Researcher: How does a nanobody hold a surface that is greasy in one place and charged in the next? The target is the alpha-D-phosphohexomutase C-terminal domain-containing protein from an Actinomycetes bacterium. The site combines a helix bearing acids, an alanine, a tyrosine and a histidine with a nearby loop of acids and prolines. A binder has to cover the nonpolar patches without leaving the charges and polar groups unanswered. Both chains are numbered sequentially from their first residue, not by an antibody scheme.

Target sequence: MLAEITAYFKKPLSIILEDLFAKYGRRFISKRLDLELSQDKKKSLMERLKNDPPENIIDLQVNKTIDIDGVKFILEEGSWLLARPSGTEPIVRIYLETDQLGKLEDLEAYAKHLLS

Starting nanobody: EVQLVESGGGLVQPGGSLRLSCAASGVTSDIVSAGWFRQAPGKGREFVATHYKSGNSERTNYADSVKGRFTISRDNAGNSVYLQMNSLRAEDTAVYYCLFFVRKRSSPRTETPYWGQGTQVTVSS

This is the structural model for those sequences.
Amino acid sequence: MLAEITAYFKKPLSIILEDLFAKYGRRFISKRLDLELSQDKKKSLMERLKNDPPENIIDLQVNKTIDIDGVKFILEEGSWLLARPSGTEPIVRIYLETDQLGKLEDLEAYAKHLLS
Amino acid sequence: EVQLVESGGGLVQPGGSLRLSCAASGVTSDIVSAGWFRQAPGKGREFVATHYKSGNSERTNYADSVKGRFTISRDNAGNSVYLQMNSLRAEDTAVYYCLFFVRKRSSPRTETPYWGQGTQVTVSS
Repeated sequence: MLAEITAYFKKPLSIILEDLFAKYGRRFISKRLDLELSQDKKKSLMERLKNDPPENIIDLQVNKTIDIDGVKFILEEGSWLLARPSGTEPIVRIYLETDQLGKLEDLEAYAKHLLS
Repeated sequence: EVQLVESGGGLVQPGGSLRLSCAASGVTSDIVSAGWFRQAPGKGREFVATHYKSGNSERTNYADSVKGRFTISRDNAGNSVYLQMNSLRAEDTAVYYCLFFVRKRSSPRTETPYWGQGTQVTVSS
């Protein structure tokens, strides 16, 4: 897959990434927040996100789901949300990144209202 | 189409109380979450409280800074949300925004946020 992308664009991956950043030319902002969840709710949340992932988060389409270290949703226009359970604390850490303050506020609201 | 109207803000002395209300109109779908964020001058919006209800699942959450002082509630139809704010402090001064997440029948796997216009709460002597 990466070789096919590189061959299609006839560029190394690092250059492809630089072209994408230049195309989007936008500053991205990030936030981390903690959801306090019992161990049972933490397990249930992570199972739900892996087994029945949302098709959209707020009004942003989920383009890809990565579940190697928690569950990360890659959203349209470069935004993303990562839910990562703490191994020892009753906490799921939520990491957010997006290019607009309004979208960041919507994503935080989503996490606080719908994931916790 | 969906519109939220906030009310109940104002000026109050420290230790006082206010009750915020937010009514939704134009909602023909399920309101799965209703709650409040606030924004103090020079700061970003911060979470205050939420009430989630979908099917048999129901929960409330509060920011640590307001636990024990603020109480969120909804009416039986779920089209209005309220925030009872007691023991108010100067640091509670902010514009308070209500927020609904609506799950439409045409897009049952999407929860769409709708924000109110905000109501000012000022806690000052």

Modeller: Each mutant is compared with the incumbent, the best design so far, and replaces it only if it ranks higher. Structures and outcomes here are all computed; nothing has been measured.

Researcher: Start in CDR1, with S33D. What happens when a small hydroxyl side chain becomes a carboxylate?

Modeller: The modelled interface deteriorates sharply, and the starting design stays the incumbent. There, the binder's Ser33 hydrogen-bonds to the target's His113 and packs against it. With Asp33 the prediction settles on no reliable binding arrangement, so no new contacts can be read. A charged group probably suits this spot less well than a small neutral one.

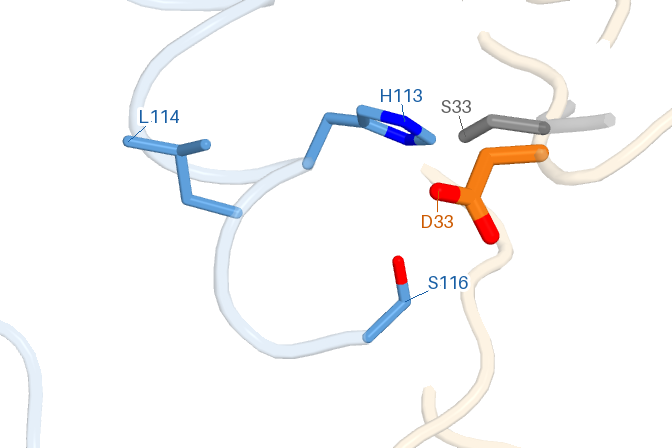
S33D in close-up, with the old side chain in gray, the new one in orange and the target's His113, Leu114 and Ser116 in blue. Dashes in these pictures mark polar contacts in a single prediction; the text counts only contacts that most of the models share.

Researcher: In CDR2, R59F trades a long, positively charged side chain for an aromatic ring. How does that mutant fare?

Modeller: Predicted affinity decreases by a large margin, so the incumbent is unchanged. Its Arg59 side chain hydrogen-bonds to the target backbone at His113, Leu114 and Ser116, and also packs on Ser116. The Phe59 model gives no dependable pose. A likely reason is that phenylalanine's side chain cannot make hydrogen bonds to replace those of arginine.

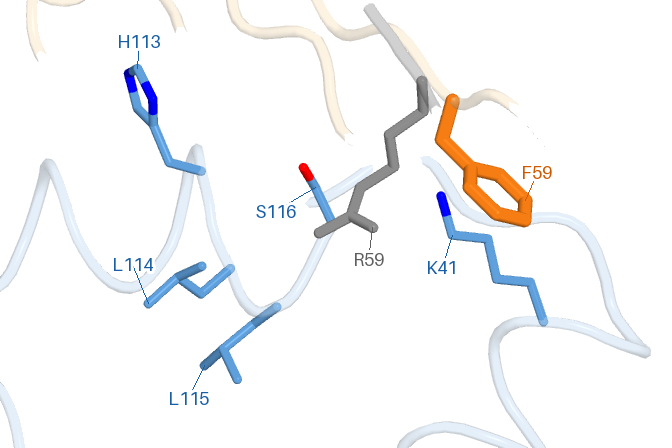
Close-up of R59F with the target's Lys41, His113, Leu114, Leu115 and Ser116.

Researcher: Next is P113L, late in CDR3. Both side chains are nonpolar, but leucine is larger and more flexible. Does it matter?

Modeller: Yes, the modelled interface improves, and this mutant becomes the incumbent. Pro113 packs on the target's Ile58, whereas Leu113 packs on Asp106. Elsewhere, the binder's Val32 and Tyr52 now pack on His113, and Tyr52 also reaches Ser116. In exchange, Ser33 and Phe47 lose their packing on His113, and Thr50 loses its hydrogen bond there. With gains and losses this mixed, the contacts do not fully explain the improvement.

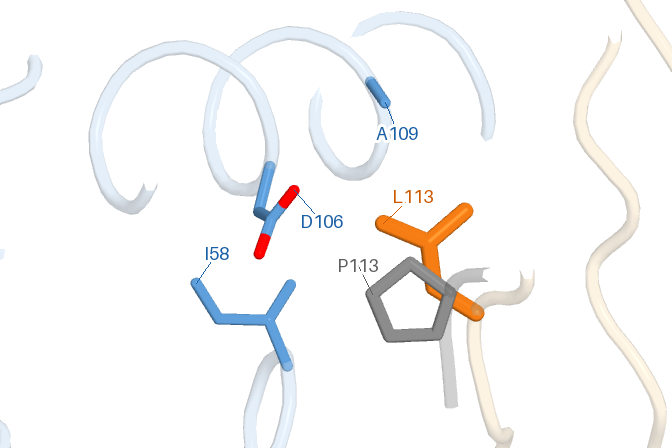
Close-up of P113L with the target's Ile58, Asp106 and Ala109.

Researcher: Now three swaps together on that design: V32I in CDR1, Y52N in CDR2 and L113N in CDR3. What does the combination do?

Modeller: It makes the modelled interface far worse, and the P113L design remains the incumbent. In that design, Val32 packs on His113, Tyr52 on His113 and Ser116, and Leu113 on Asp106. The triple mutant has no trustworthy pose to compare. Losing nonpolar bulk at positions 52 and 113 may contribute, but the swaps come together, so none can be blamed alone.

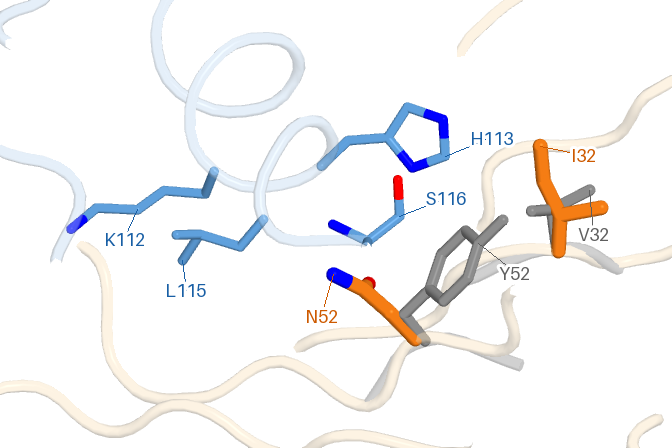
Y52N and V32I laid onto the earlier design's pose, with the target's Lys112, His113, Leu115 and Ser116.

Researcher: What about S106D, S107N and T110K, all within CDR3? They bring in a negative charge, an amide and a positive charge.

Modeller: Predicted affinity increases, and all three swaps are carried forward in the new incumbent. Neither Ser106 nor Asp106 of the binder makes a steady target contact. Ser107 makes none either, but Asn107 hydrogen-bonds to the target's Glu55. Thr110 only grazes Glu55 and Asn56, while Lys110 packs firmly on Glu55, where its positive charge probably suits the acid.

Other contacts shift too. Ser33 packs on His113 again, Arg109 gains packing on Pro54, and the backbone of Glu111 hydrogen-bonds to Asn56. Val32 loses its packing on His113, and Arg109 its hydrogen bond to the Pro53 backbone. The trio shares the credit for now.

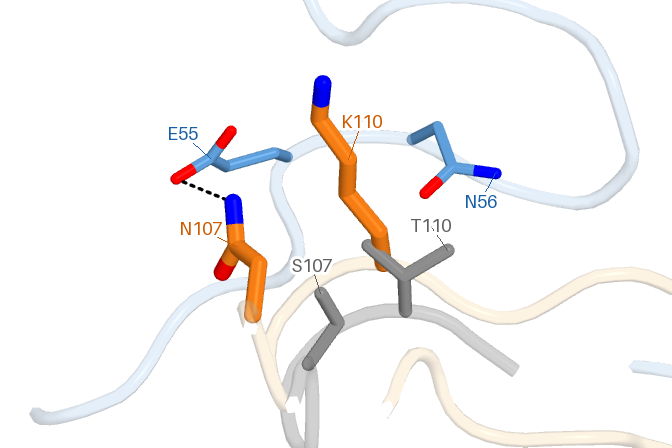
Close-up of T110K and S107N with the target's Glu55 and Asn56.

Researcher: Then Y52P, F101Y and L113F, which touch CDR2 and both ends of CDR3. One aromatic ring goes, one gains a hydroxyl and one is new.

Modeller: The modelled interface deteriorates badly, so the incumbent holds. Its Tyr52 packs on His113 and Ser116, Phe101 on Ala109, Tyr110 and His113, and Leu113 on Asp106. No reliable arrangement emerges for the mutant. Proline cannot supply the aromatic surface of Tyr52, which is one possible cause, but the three effects cannot be separated.

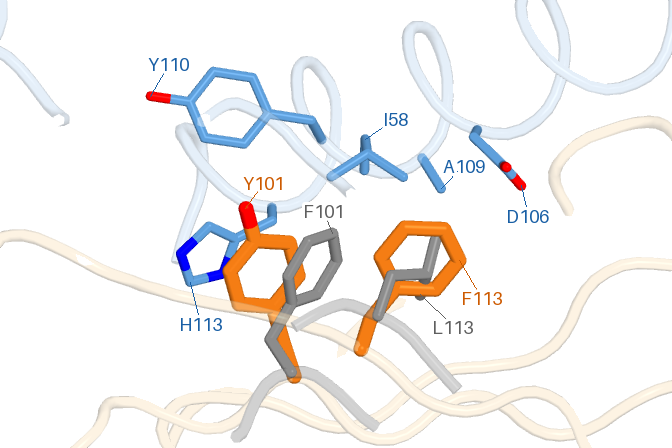
Close-up of F101Y and L113F with the target's Ile58, Asp106, Ala109, Tyr110 and His113.

Researcher: S33N, Y52N and R109K look milder: two amides, and one positive charge exchanged for another. Is the mutant tolerated?

Modeller: Not fully. Predicted affinity decreases, though less drastically than in the mutants without a clear pose, and the incumbent stays. Asn33 keeps Ser33's packing and hydrogen bond to His113 and adds a hydrogen bond to Ser116. Asn52 still packs on Ser116 but loses Tyr52's packing on His113.

Lys109 retains the salt bridge with Asp52, the backbone pairing with Glu55 and packing on Glu55. It gives up Arg109's packing on Asp52, Pro53 and Pro54. The reduced packing at 52 and 109 may explain the decline, without showing which swap matters more.

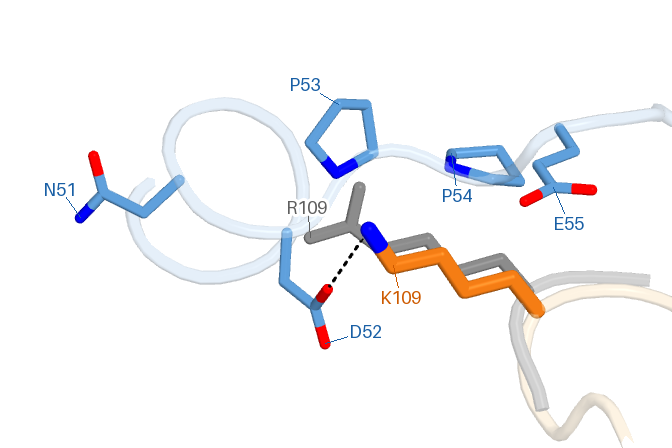
Close-up of R109K with the target's Asn51, Asp52, Pro53, Pro54 and Glu55.

Researcher: Consider S33Q, F101Y and K110T: a longer amide in CDR1, a hydroxyl added to a CDR3 ring, and a CDR3 lysine replaced by threonine.

Modeller: This mutant ranks far below the incumbent, which is kept. The incumbent has Ser33 on His113, Phe101 against Ala109, Tyr110 and His113, and Lys110 on Glu55. The new model offers no pose firm enough to interpret. Losing the positive charge beside Glu55 could hurt, but the combination does not isolate it.

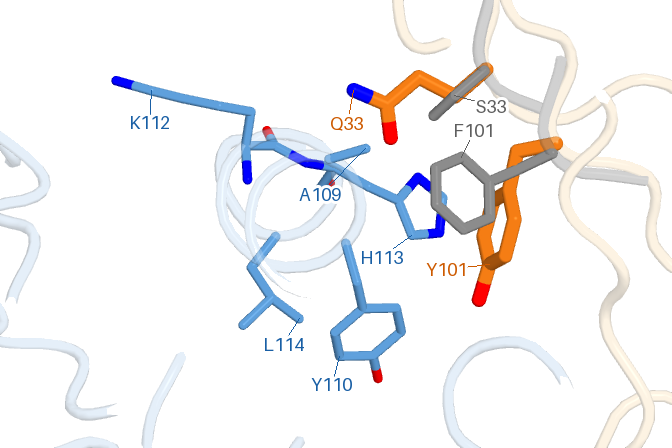
F101Y and S33Q laid onto the earlier design's pose, with the target's Ala109, Tyr110, Lys112, His113 and Leu114.

Researcher: F101R comes alone. The target is rich in acids, so what does an arginine in the middle of the site achieve?

Modeller: It forms new charge pairs, yet the modelled interface becomes much worse and the incumbent survives. Phe101 packs on Ala109, Tyr110 and His113. Arg101 instead packs on Asp59 and forms salt bridges with Asp59 and Asp106, in a different overall pose. The new attractions apparently do not repay the lost aromatic packing.

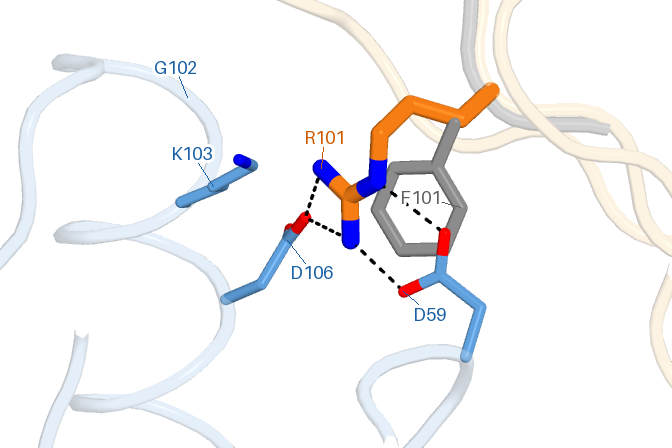
Close-up of F101R, with the old binder laid onto the new pose and the target's Asp59, Gly102, Lys103 and Asp106.

Researcher: And F101T, which puts a small, partly polar side chain at the same position?

Modeller: Predicted affinity again drops steeply, leaving the incumbent in place. Phe101's packing on Ala109, Tyr110 and His113 has no readable replacement, because the Thr101 model lacks a convincing pose. Threonine is probably too small to cover the surface that the ring covers.

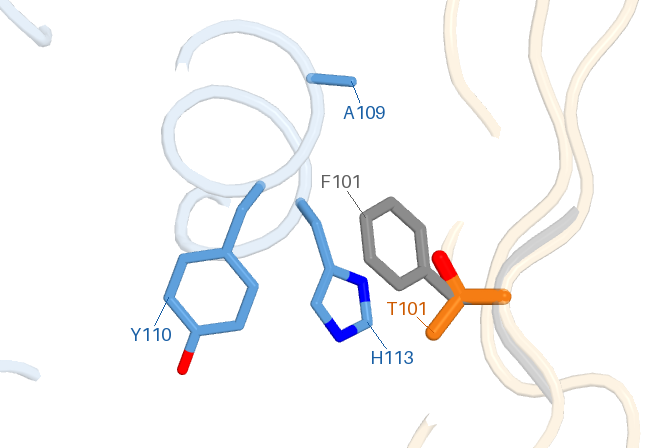
F101T laid onto the earlier design's pose, with the target's Ala109, Tyr110 and His113.

Researcher: K110T on its own returns that position to its starting residue. What does it reveal?

Modeller: The modelled interface deteriorates, clearly but not drastically, so the incumbent keeps Lys110. Thr110 merely skims Glu55 and Asn56, where lysine packs on Glu55. Ser33 also loses packing on His113, Arg109 loses packing on Pro53, and Glu111 loses its backbone hydrogen bond to Asn56, while Val32 gains packing on His113. This mutant isolates the lysine: it contributes to the incumbent's advantage, plausibly through its charge beside Glu55.

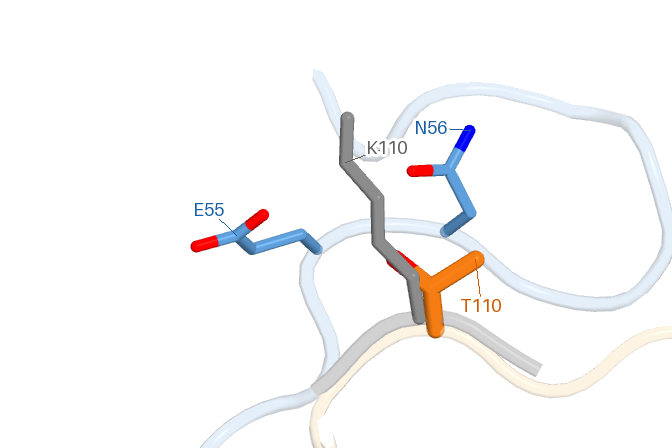
Close-up of K110T with the target's Glu55 and Asn56.

Researcher: Now V32N, Y52L and L113R: an amide in CDR1, an aliphatic chain in CDR2 and a positive charge in CDR3.

Modeller: Predicted affinity falls heavily, and the incumbent remains. Its Val32 only lightly meets His113, while Tyr52 packs on His113 and Ser116, and Leu113 on Asp106. The mutant's binding arrangement is unresolved. Leucine at 52 is nonpolar but not aromatic, which may matter, though this group of swaps cannot prove it.

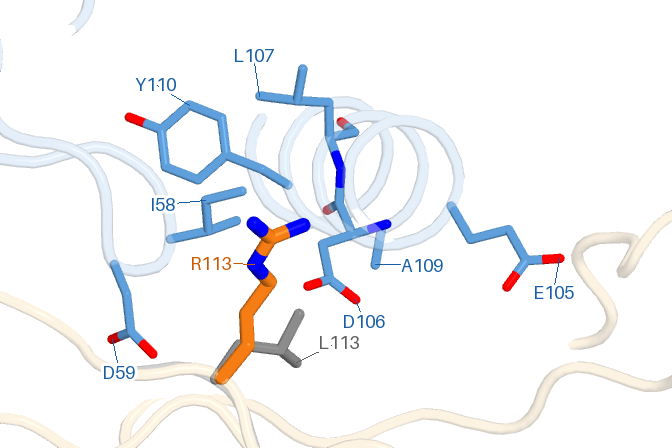
L113R laid onto the earlier design's pose, with the target's Ile58, Asp59, Glu105, Asp106, Leu107, Ala109 and Tyr110.

Researcher: Back in CDR1, S33R puts a long, positively charged side chain in place of serine. Does that help?

Modeller: No, the modelled interface is far poorer, and Ser33 stays in the incumbent. Serine's hydrogen bond and packing on His113 give way to a model with no dependable pose. As with aspartate, the likely problem is a charged group where a small neutral one fits.

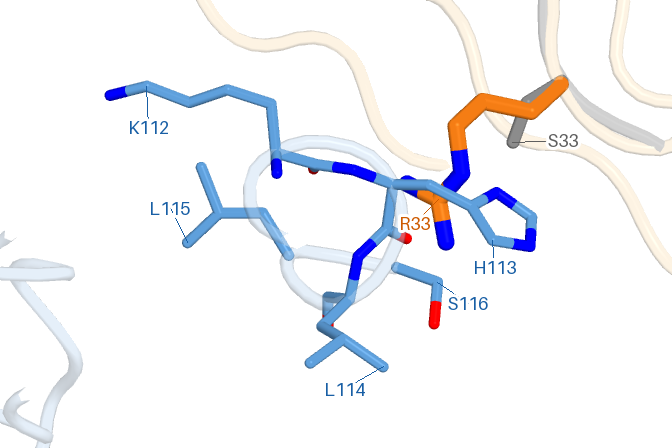
S33R laid onto the earlier design's pose, with the target's Lys112, His113, Leu114, Leu115 and Ser116.

Researcher: L99P changes one nonpolar CDR3 residue into another. Is it neutral?

Modeller: It is not: predicted affinity decreases, and the incumbent is retained. Leu99 makes only slight contact with Ala109, and Pro99 makes no steady contact. Ser33 and Tyr52 lose packing on His113, and Arg109 loses packing on Pro53, while Val32 gains packing on His113. The small direct loss does not explain the result by itself.

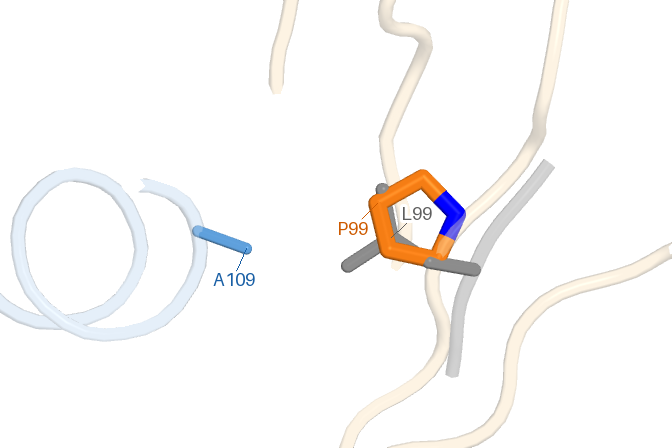
Close-up of L99P with the target's Ala109.

Researcher: What follows from L99G, R109H and E111Q, all in CDR3? The set removes a side chain and alters two charged ones.

Modeller: A severe loss in the modelled interface follows, so the incumbent stands. Its Arg109 packs along Asp52, Pro53, Pro54 and Glu55, with a salt bridge to Asp52 and a backbone pairing with Glu55. Glu111 packs on and hydrogen-bonds to His113, and its backbone bonds to Asn56. No stable picture replaces these. Weaker charge at 109 is a plausible factor, but the swaps are not separated.

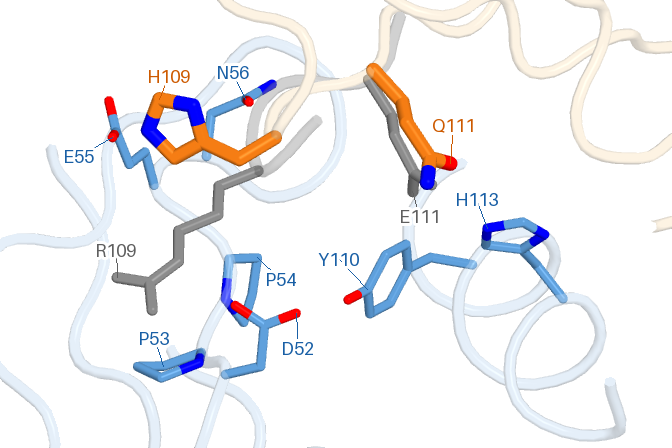
R109H and E111Q laid onto the earlier design's pose, with the target's Asp52, Pro53, Pro54, Glu55, Asn56, Tyr110 and His113.

Researcher: And Y52R, L99W and N107R, which add two positive charges and a large ring?

Modeller: Predicted affinity is much lower, and the incumbent is not replaced. Arg52 packs on Ser116 and hydrogen-bonds to His113, including its backbone, but lies near the like charge of the target's Arg48. Trp99 touches Ala109 as slightly as Leu99 does. Arg107 loses Asn107's hydrogen bond to Glu55, and Arg109 loses packing on Asp52 and Pro53.

Val32 gains packing on His113, and Phe101 and Leu113 on Ile58. Repulsion at Arg48 may be one cost, but the contacts do not apportion the loss.

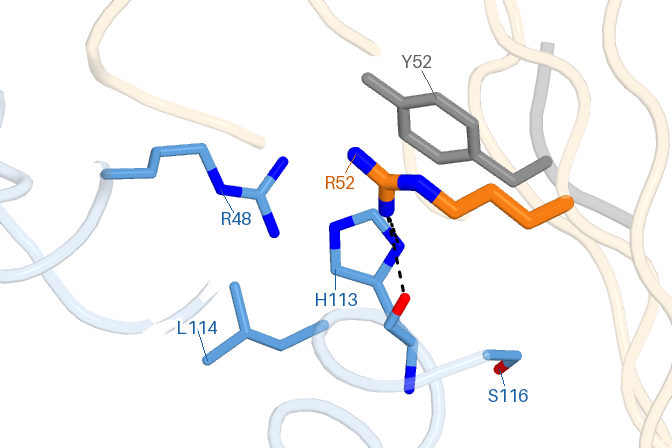
Close-up of Y52R with the target's Arg48, His113, Leu114 and Ser116.

Researcher: Which design is the overall best?

Modeller: The one carrying P113L, S106D, S107N and T110K. It ranks far above the start, and its predicted interface is confident.

Final nanobody: EVQLVESGGGLVQPGGSLRLSCAASGVTSDIVSAGWFRQAPGKGREFVATHYKSGNSERTNYADSVKGRFTISRDNAGNSVYLQMNSLRAEDTAVYYCLFFVRKRDNPRKETLYWGQGTQVTVSS

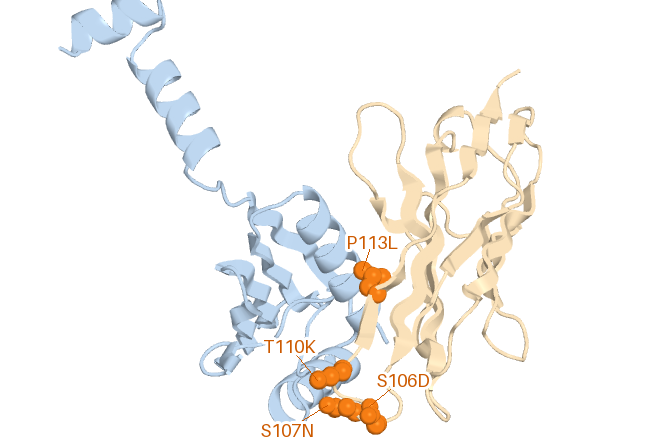
The whole final complex, with the target in pale blue, the binder in pale orange and the side chains that differ from the start as orange spheres.

Researcher: So what does this target want from a binder?

Modeller: The predictions favor an aromatic anchor at 101: Phe101 covers Ala109, Tyr110 and His113, and neither arginine nor threonine replaces it. Tyrosine there appears only in failed combinations, so it remains unresolved. At 33, keep serine small and neutral beside His113, and avoid aspartate or arginine.

Facing the acidic loop, Lys110 is supported by its own reversal. Arg109 bridges Asp52 and Asn107 bonds to Glu55, but their separate contributions are untested. Asp106 of the binder touches nothing steadily, so its value is unknown.

Leucine is favored over proline at 113. Asparagine, phenylalanine and arginine there occur only in losing combinations. Tyr52 is worth keeping for His113 and Ser116, though every replacement comes with other swaps. Leu99 is preferred to proline despite its slight contact.

Arg59 is preferred to phenylalanine, although in the final model it packs on Ser116 near the like charge of Lys41. In the framework, Arg45 pairs with Glu105, and Trp115 bonds to Asp106 and packs on Ala109; neither is tested. Overall, the predictions favor nonpolar cover on the helix and positive charge by the acidic loop, and they warn against trading the central ring for charge.